The target was a helix-turn-helix type 11 domain-containing protein, or possibly a single domain of it. Its binding site was largely helical, with aromatic and aliphatic side chains interspersed among charged ones.

Target sequence: MKNTKLDDQKIARRRMNSVSSKILHELYELYPSSISLSNLAKELDLREKTVKASINKSLREGIPIEQTMSSSDDIAYRADPSEPISYILKEKESAEVMLKLIEDTPLNGNEDANKKKKINHRIYGEYVSALNDLLDKWTSLRLLDHTQNGNGYE

Starting minibinder, 87 residues: MSRKERIREAFEEAFLELIKKSGVSPEIVDKLVKLMDKLPDKLSDSSSPYYVFYALFDFLRSFFQVIINAINGEDVSDVVDEMVKFL

Folding the sequences together gives this model.
């Protein structure tokens, strides 16, 4: 297999520009309203099969999207009201798994590998810290979304 | 300050802290800062704070991956240049 350095970086860039990002944008523009699969596909100028496959991929990746069925068996989608907090939490959990894997890797006689272990541990720790800061700030921002009249969080 | 502006500020703080603490070269720092500065312009047409959040969060994940790869000795210049082109 080819070295995955560019492949990993291309995957990250593709997330910024993917069909999934276009779908998420449309759903969050419409929130709290739902949109049918057929209308969503029409709005994005995509096939229904493509939209459905991309949403399923997003769900597998932990992006929250609500699905419902109408009495006519048409699928409808909406942005999930459990929101950015759960998205940040999932990324933090992934980074904490990496921290544990790094911590569980024993030091050995290879000084370059030991140095890289220490650097990676520090940088993943800083990432977790940044995600915690975002959680704190997003909790404040979320309060403005749902409880602008001030009675939701006694 | 608008909800979109507060979201952008929170993410800018996270980006800057990661850059500052990462130890990447000044060349990579400059490219990452320029990339970060272009992102709000790309988002200006959005009417939704949720879209701004998810776009910035996807960018943060990519940003972190570039930093981790650069610190581990990978050449990230082509990827950063490509990210700038898409913004």

Binder helix 1 lay along the target from R122 to D145, while helix 3 met target residues including Y28, P84, Y87 and Y127. All structures and binding effects described here were computed, not measured.

## Round 1: F59Y

F59Y added a hydroxyl to a helix 3 ring that rested on target M16. The model suggested that affinity stayed where it was. The tyrosine found no lasting partner, so the M16 contact was probably dispensable. The starting sequence remained the working design, which only a predicted gain would replace.

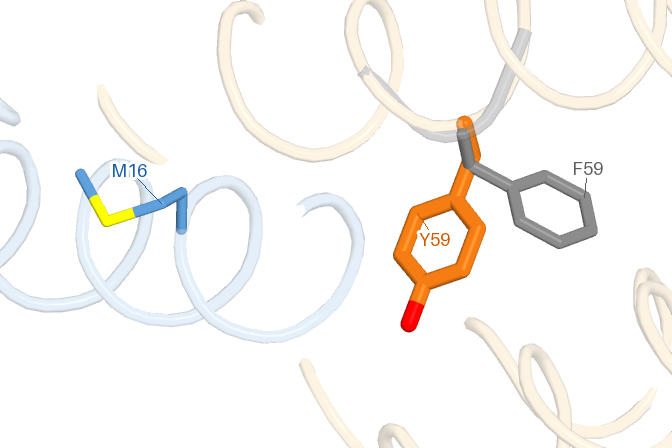
F59Y beside target M16, with the old side chain gray, the new one orange and the target blue. Here and below, any dashes link polar atoms that lie close in one sampled model; the text follows the consensus of the predictions, so the two can differ.

## Round 2: K21M

K21M replaced a helix 1 lysine that formed a salt bridge with target E126 and a backbone hydrogen bond to target R122. Compared with the working design, the variant showed a predicted loss of affinity. Methionine kept the hydrogen bond and lay against both residues, but the binder shifted. Losing the charge pair was the likely cost.

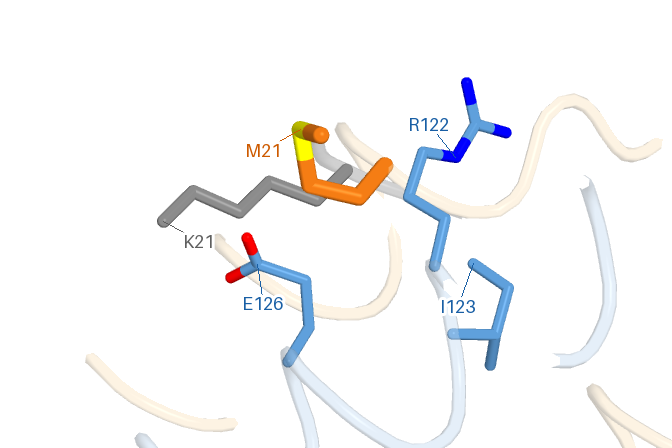
K21M with target R122, I123 and E126.

## Round 3: Y50W/F53M/E74N

Y50W/F53M/E74N altered two helix 3 aromatics and a loop residue with no stable contact. Y50 had touched target Y28 and P84, and F53 target P84, Y87, I88 and W138. The computed verdict was neutral.

W50 reached target W138 and hydrogen-bonded to the P81 backbone, while M53 exchanged target Y87 for L134 and N74 stayed unengaged. In helix 1, however, binder R6, I7 and F11 lost contacts, perhaps cancelling the gains.

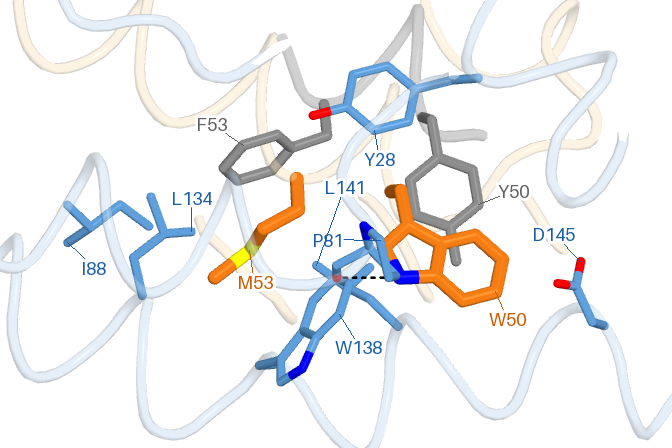
Y50W and F53M among target Y28, P81, I88, L134 and W138.

## Round 4: Y50M

Y50M put a flexible thioether in place of the ring that lay against target Y28 and P84. In a word, the prediction was better. Methionine kept both partners, and new contacts appeared around it: binder S48 met target Y28, Y51 hydrogen-bonded to target S21, and F57 reached target L134. A slimmer nonpolar side chain may have let helix 3 settle more closely. The edit entered the working design.

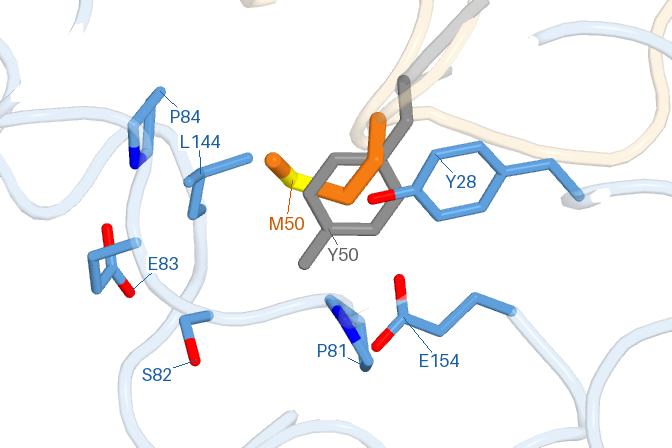
Y50M near target Y28, P81 and P84.

## Round 5: R3W/M50E/V79L

R3W/M50E/V79L changed a helix 1 arginine touching target D145, the methionine on target Y28 and P84, and a helix 4 valine without a regular partner. The model suggested lower affinity than before.

W3 only grazed D145, and L79 remained unengaged. E50 formed a salt bridge with target R142 but left P84, while the binder moved and its Y51 lost the bond to target S21. A carboxylate plausibly suited this nonpolar patch poorly, although no single edit could be blamed.

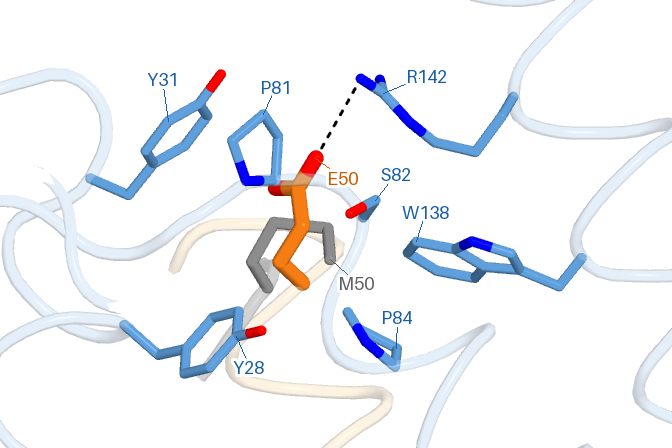
M50E with target Y28, P84, W138 and R142.

## Round 6: K21R

K21R offered a different cation in place of the lysine paired with target E126. Relative to the working design, predicted affinity was unchanged. Arginine preserved both the salt bridge and the backbone bond to target R122. Set beside K21M, this implied that positive charge mattered more here than the shape of the group carrying it.

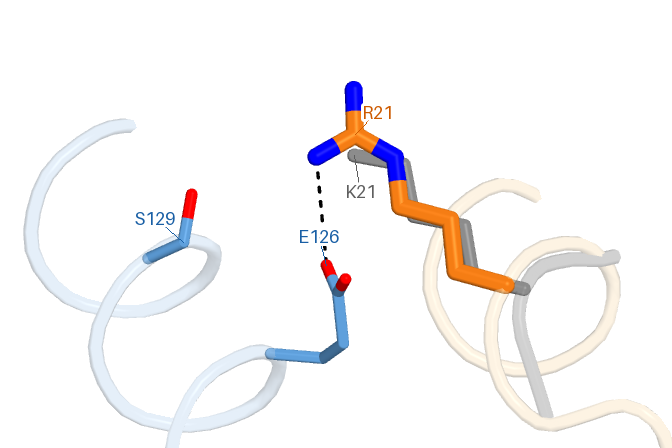
K21R beside target E126 and S129.

## Round 7: R3T/L60M/Q65R

R3T/L60M/Q65R replaced the arginine on target D145 and two helix 3 residues. L60 had brushed target Y127, L131 and L134, whereas Q65 had no persistent contact. The predicted effect on binding was unfavorable.

M60 sat more firmly on Y127 and L134, but T3 lost touch with the target, R65 approached target R14, and the binder shifted. Repulsion between those arginines was one possible cause, though it was not tested alone.

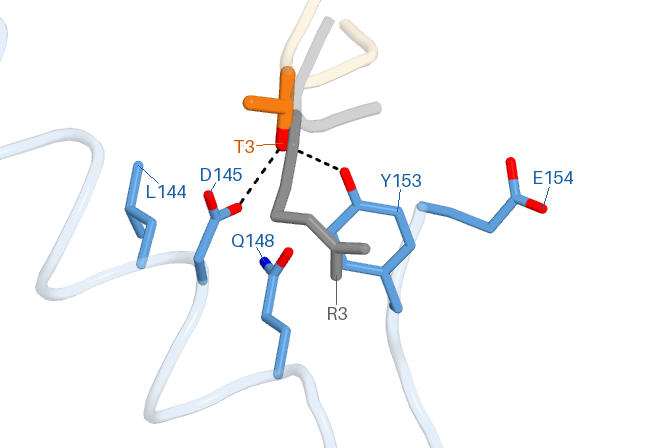
R3T near target L144, D145 and Q148.

## Round 8: V29S

V29S made a helix 2 residue polar at a position with no sustained target contact. The prediction could be summed up as neutral. Serine engaged the target no more than valine had, which probably explained the indifference.

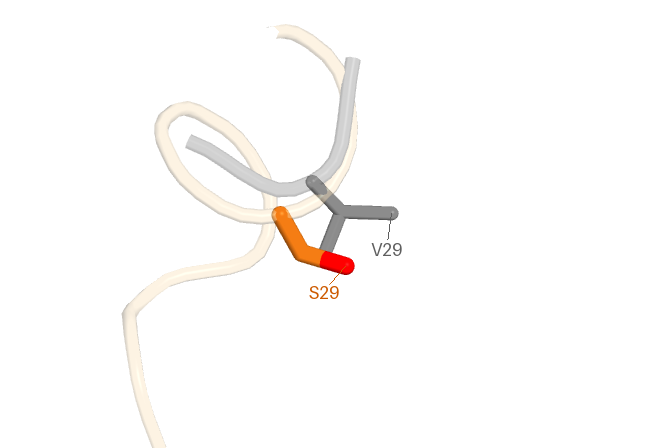
V29S, with no target residue near enough to be drawn.

## Round 9: V79A

V79A trimmed the helix 4 valine, which also lacked a target partner. Modelled affinity stayed about level. Alanine made no lasting contact, and a new salt bridge between binder E82 and target R14 brought no evident benefit, as is common for ion pairs that compete with water.

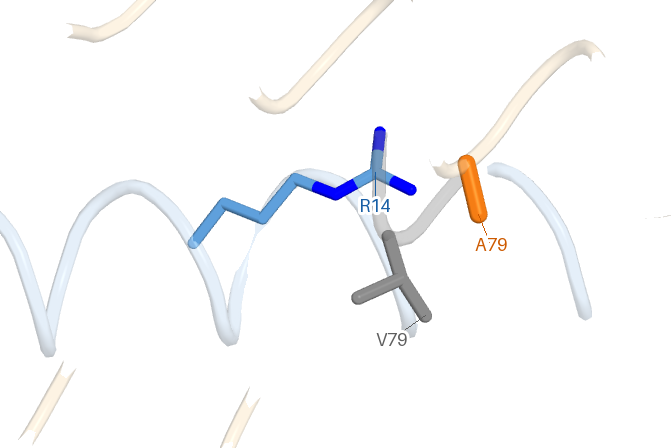
V79A and target R14.

## Round 10: K21H/F57W/N72W

K21H/F57W/N72W affected three interface residues. K21 had paired with target E126; F57 had lain among target Y87, I88, E91, L131 and L134; and N72, at the end of helix 3, had hydrogen-bonded to target K116 and N120. Against the working design, the variant showed a large predicted loss of affinity.

Histidine, usually uncharged, gave up the salt bridge, and W72 leaned on K116 without either hydrogen bond. W57 kept the same neighbors, but the binder was displaced and lost contacts with target S21, Y28 and E29. Lost polar pairing and added bulk could both have contributed.

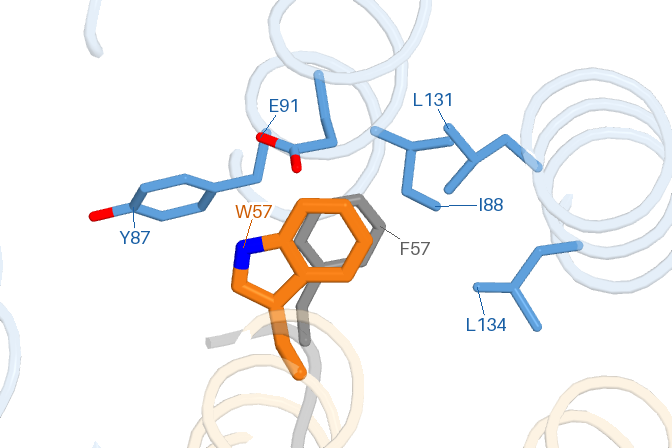
F57W among target Y87, I88, E91, L131 and L134.

## Round 11: R3L

R3L removed the charge from the residue resting on target D145. The computational call was neutral. Leucine made only glancing contact with D145, suggesting that the arginine had contributed little.

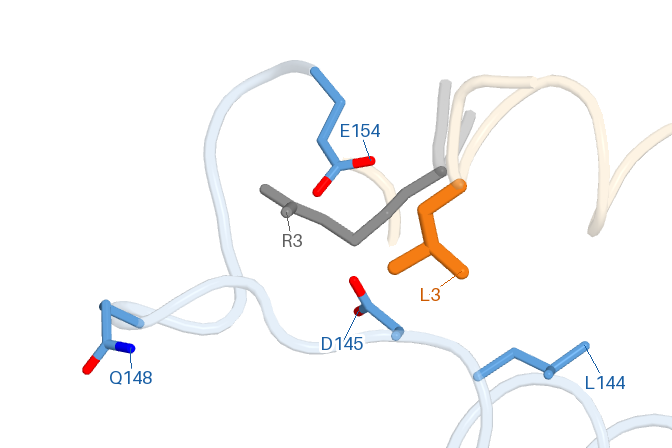
R3L near target L144, D145 and Q148.

## Round 12: R6H

R6H shortened a helix 1 side chain that just reached target D145. In a word, the predicted outcome was neutral. Histidine settled against target L141, apparently trading one minor contact for another.

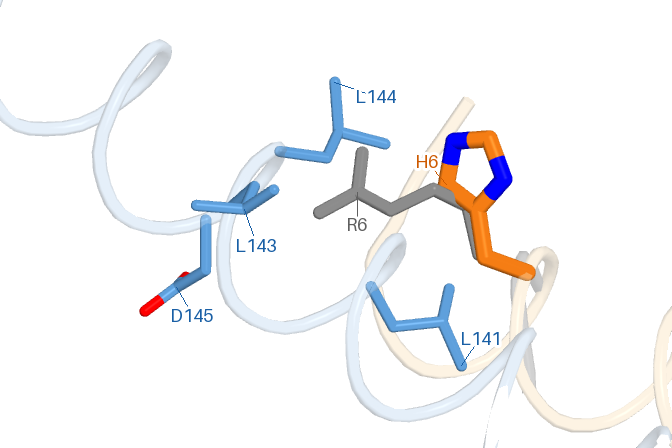
R6H with target L141, L144 and D145.

## Round 13: F11V/A14V/L60F

F11V/A14V/L60F redistributed nonpolar bulk across helices 1 and 3. F11 had rested on target L134, A14 had no stable partner, and L60 had skimmed target Y127, L131 and L134. The model suggested higher affinity than before.

V14 fitted against target A130, D133, L134 and K137, while V11 scarcely reached L134 and F60 held no target contact. Binder F15, S22 and D58 gained contacts with target Y127, R122 and Y87, respectively. Valine may have filled space that alanine left open, but its share of the gain was not isolated. All three edits joined the working design.

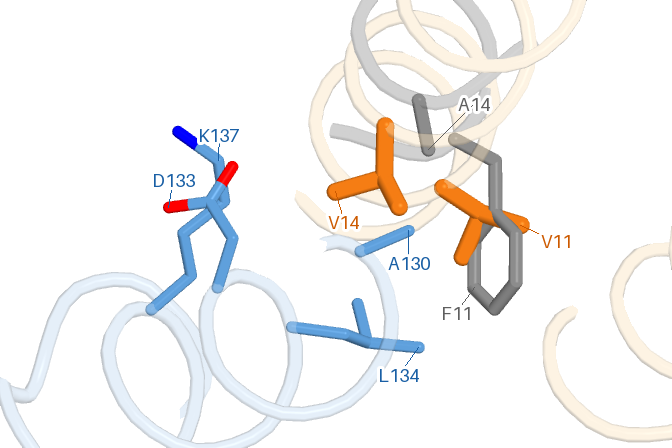
A14V and F11V with target A130, D133, L134 and K137.

## Round 14: S46D

S46D placed an acid in the loop before helix 3, where serine had lightly touched target E29. Compared with the working design, predicted affinity fell sharply. Aspartate also only grazed E29, but the binder moved, losing the contacts of its S48, M50 and Y51 with target Y28, W138 and S21, respectively. Repulsion between the carboxylates, or a changed loop conformation, may have unseated this region.

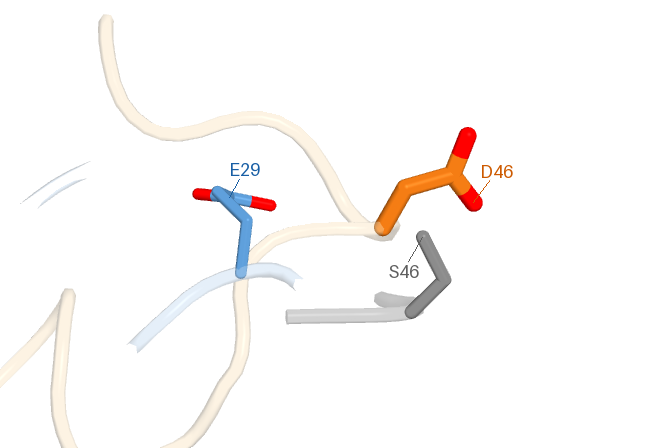
S46D beside target E29.

## Round 15: R3Q

R3Q substituted an amide for an arginine that by then only brushed target W138. The predicted effect was judged neutral. Glutamine lay marginally against target D145, and although the binder shifted, position 3 again appeared tolerant.

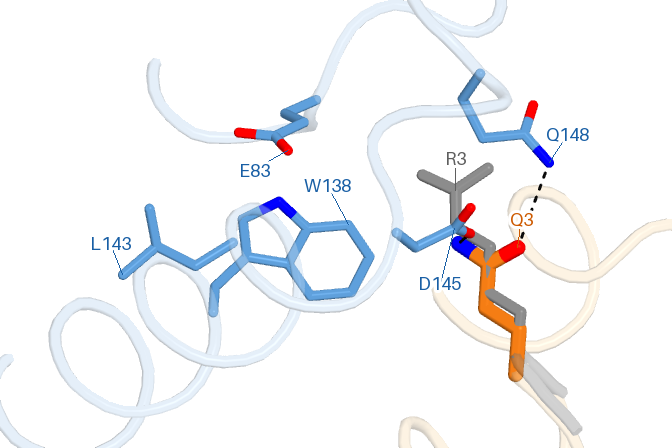
R3Q near target W138, D145 and Q148.

## Round 16: R6E

R6E reversed the charge of a residue in slight contact with target L144. The prediction, in brief, was neutral. Glutamate hydrogen-bonded to target H146, and binder L39 and L87 met target M16. One like-charge approach disappeared as another arose, and the contacts did not explain why the additions brought no gain.

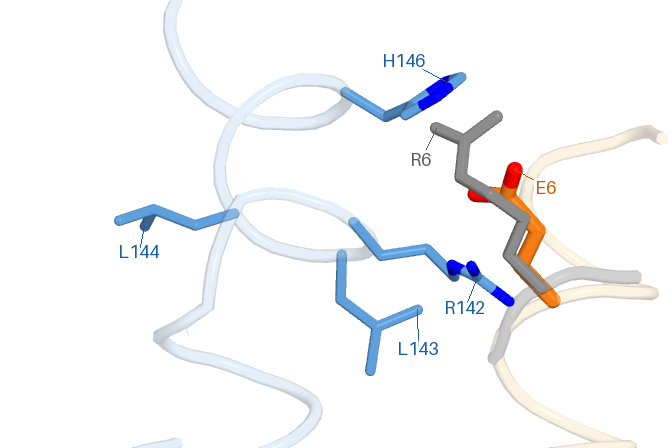
R6E with target R142, L144 and H146.

## The final design and its site

The best design carried F11V/A14V/Y50M/L60F and was predicted to bind far better than the starting one.

Final sequence: MSRKERIREAVEEVFLELIKKSGVSPEIVDKLVKLMDKLPDKLSDSSSPMYVFYALFDFFRSFFQVIINAINGEDVSDVVDEMVKFL

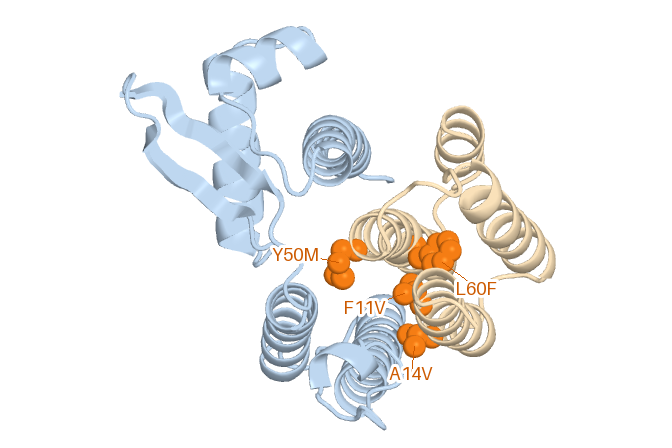
The final complex, with the target pale blue, the binder pale orange and the side chains changed from the start as orange spheres.

In the modelled complex, binder helix 3 carried much of the interface. M50, Y51, F53, Y54 and F57 covered the target surface around Y28, P84, Y87 and L134, while F64, I67, I68 and I71 gathered around target I123. Binder R61 paired with target E91, and N72 hydrogen-bonded to target N120. Helix 1 added nonpolar contacts through V14, F15 and L18, and a salt bridge from E13 to target K137.

The predictions favored a flexible, nonpolar methionine at binder position 50, and valines at 11 and 14 combined with phenylalanine at 60. They preferred lysine or arginine at 21, near target E126, although the final model showed contact there without the salt bridge. Positions 3, 6, 29, 59 and 79 tolerated the single edits tried. The predictions argued most directly against aspartate at 46 and an uncharged methionine at 21. Less certainly, because the edits came in groups, they disfavored an acid at 50, a cation at 65 and tryptophans at 57 and 72.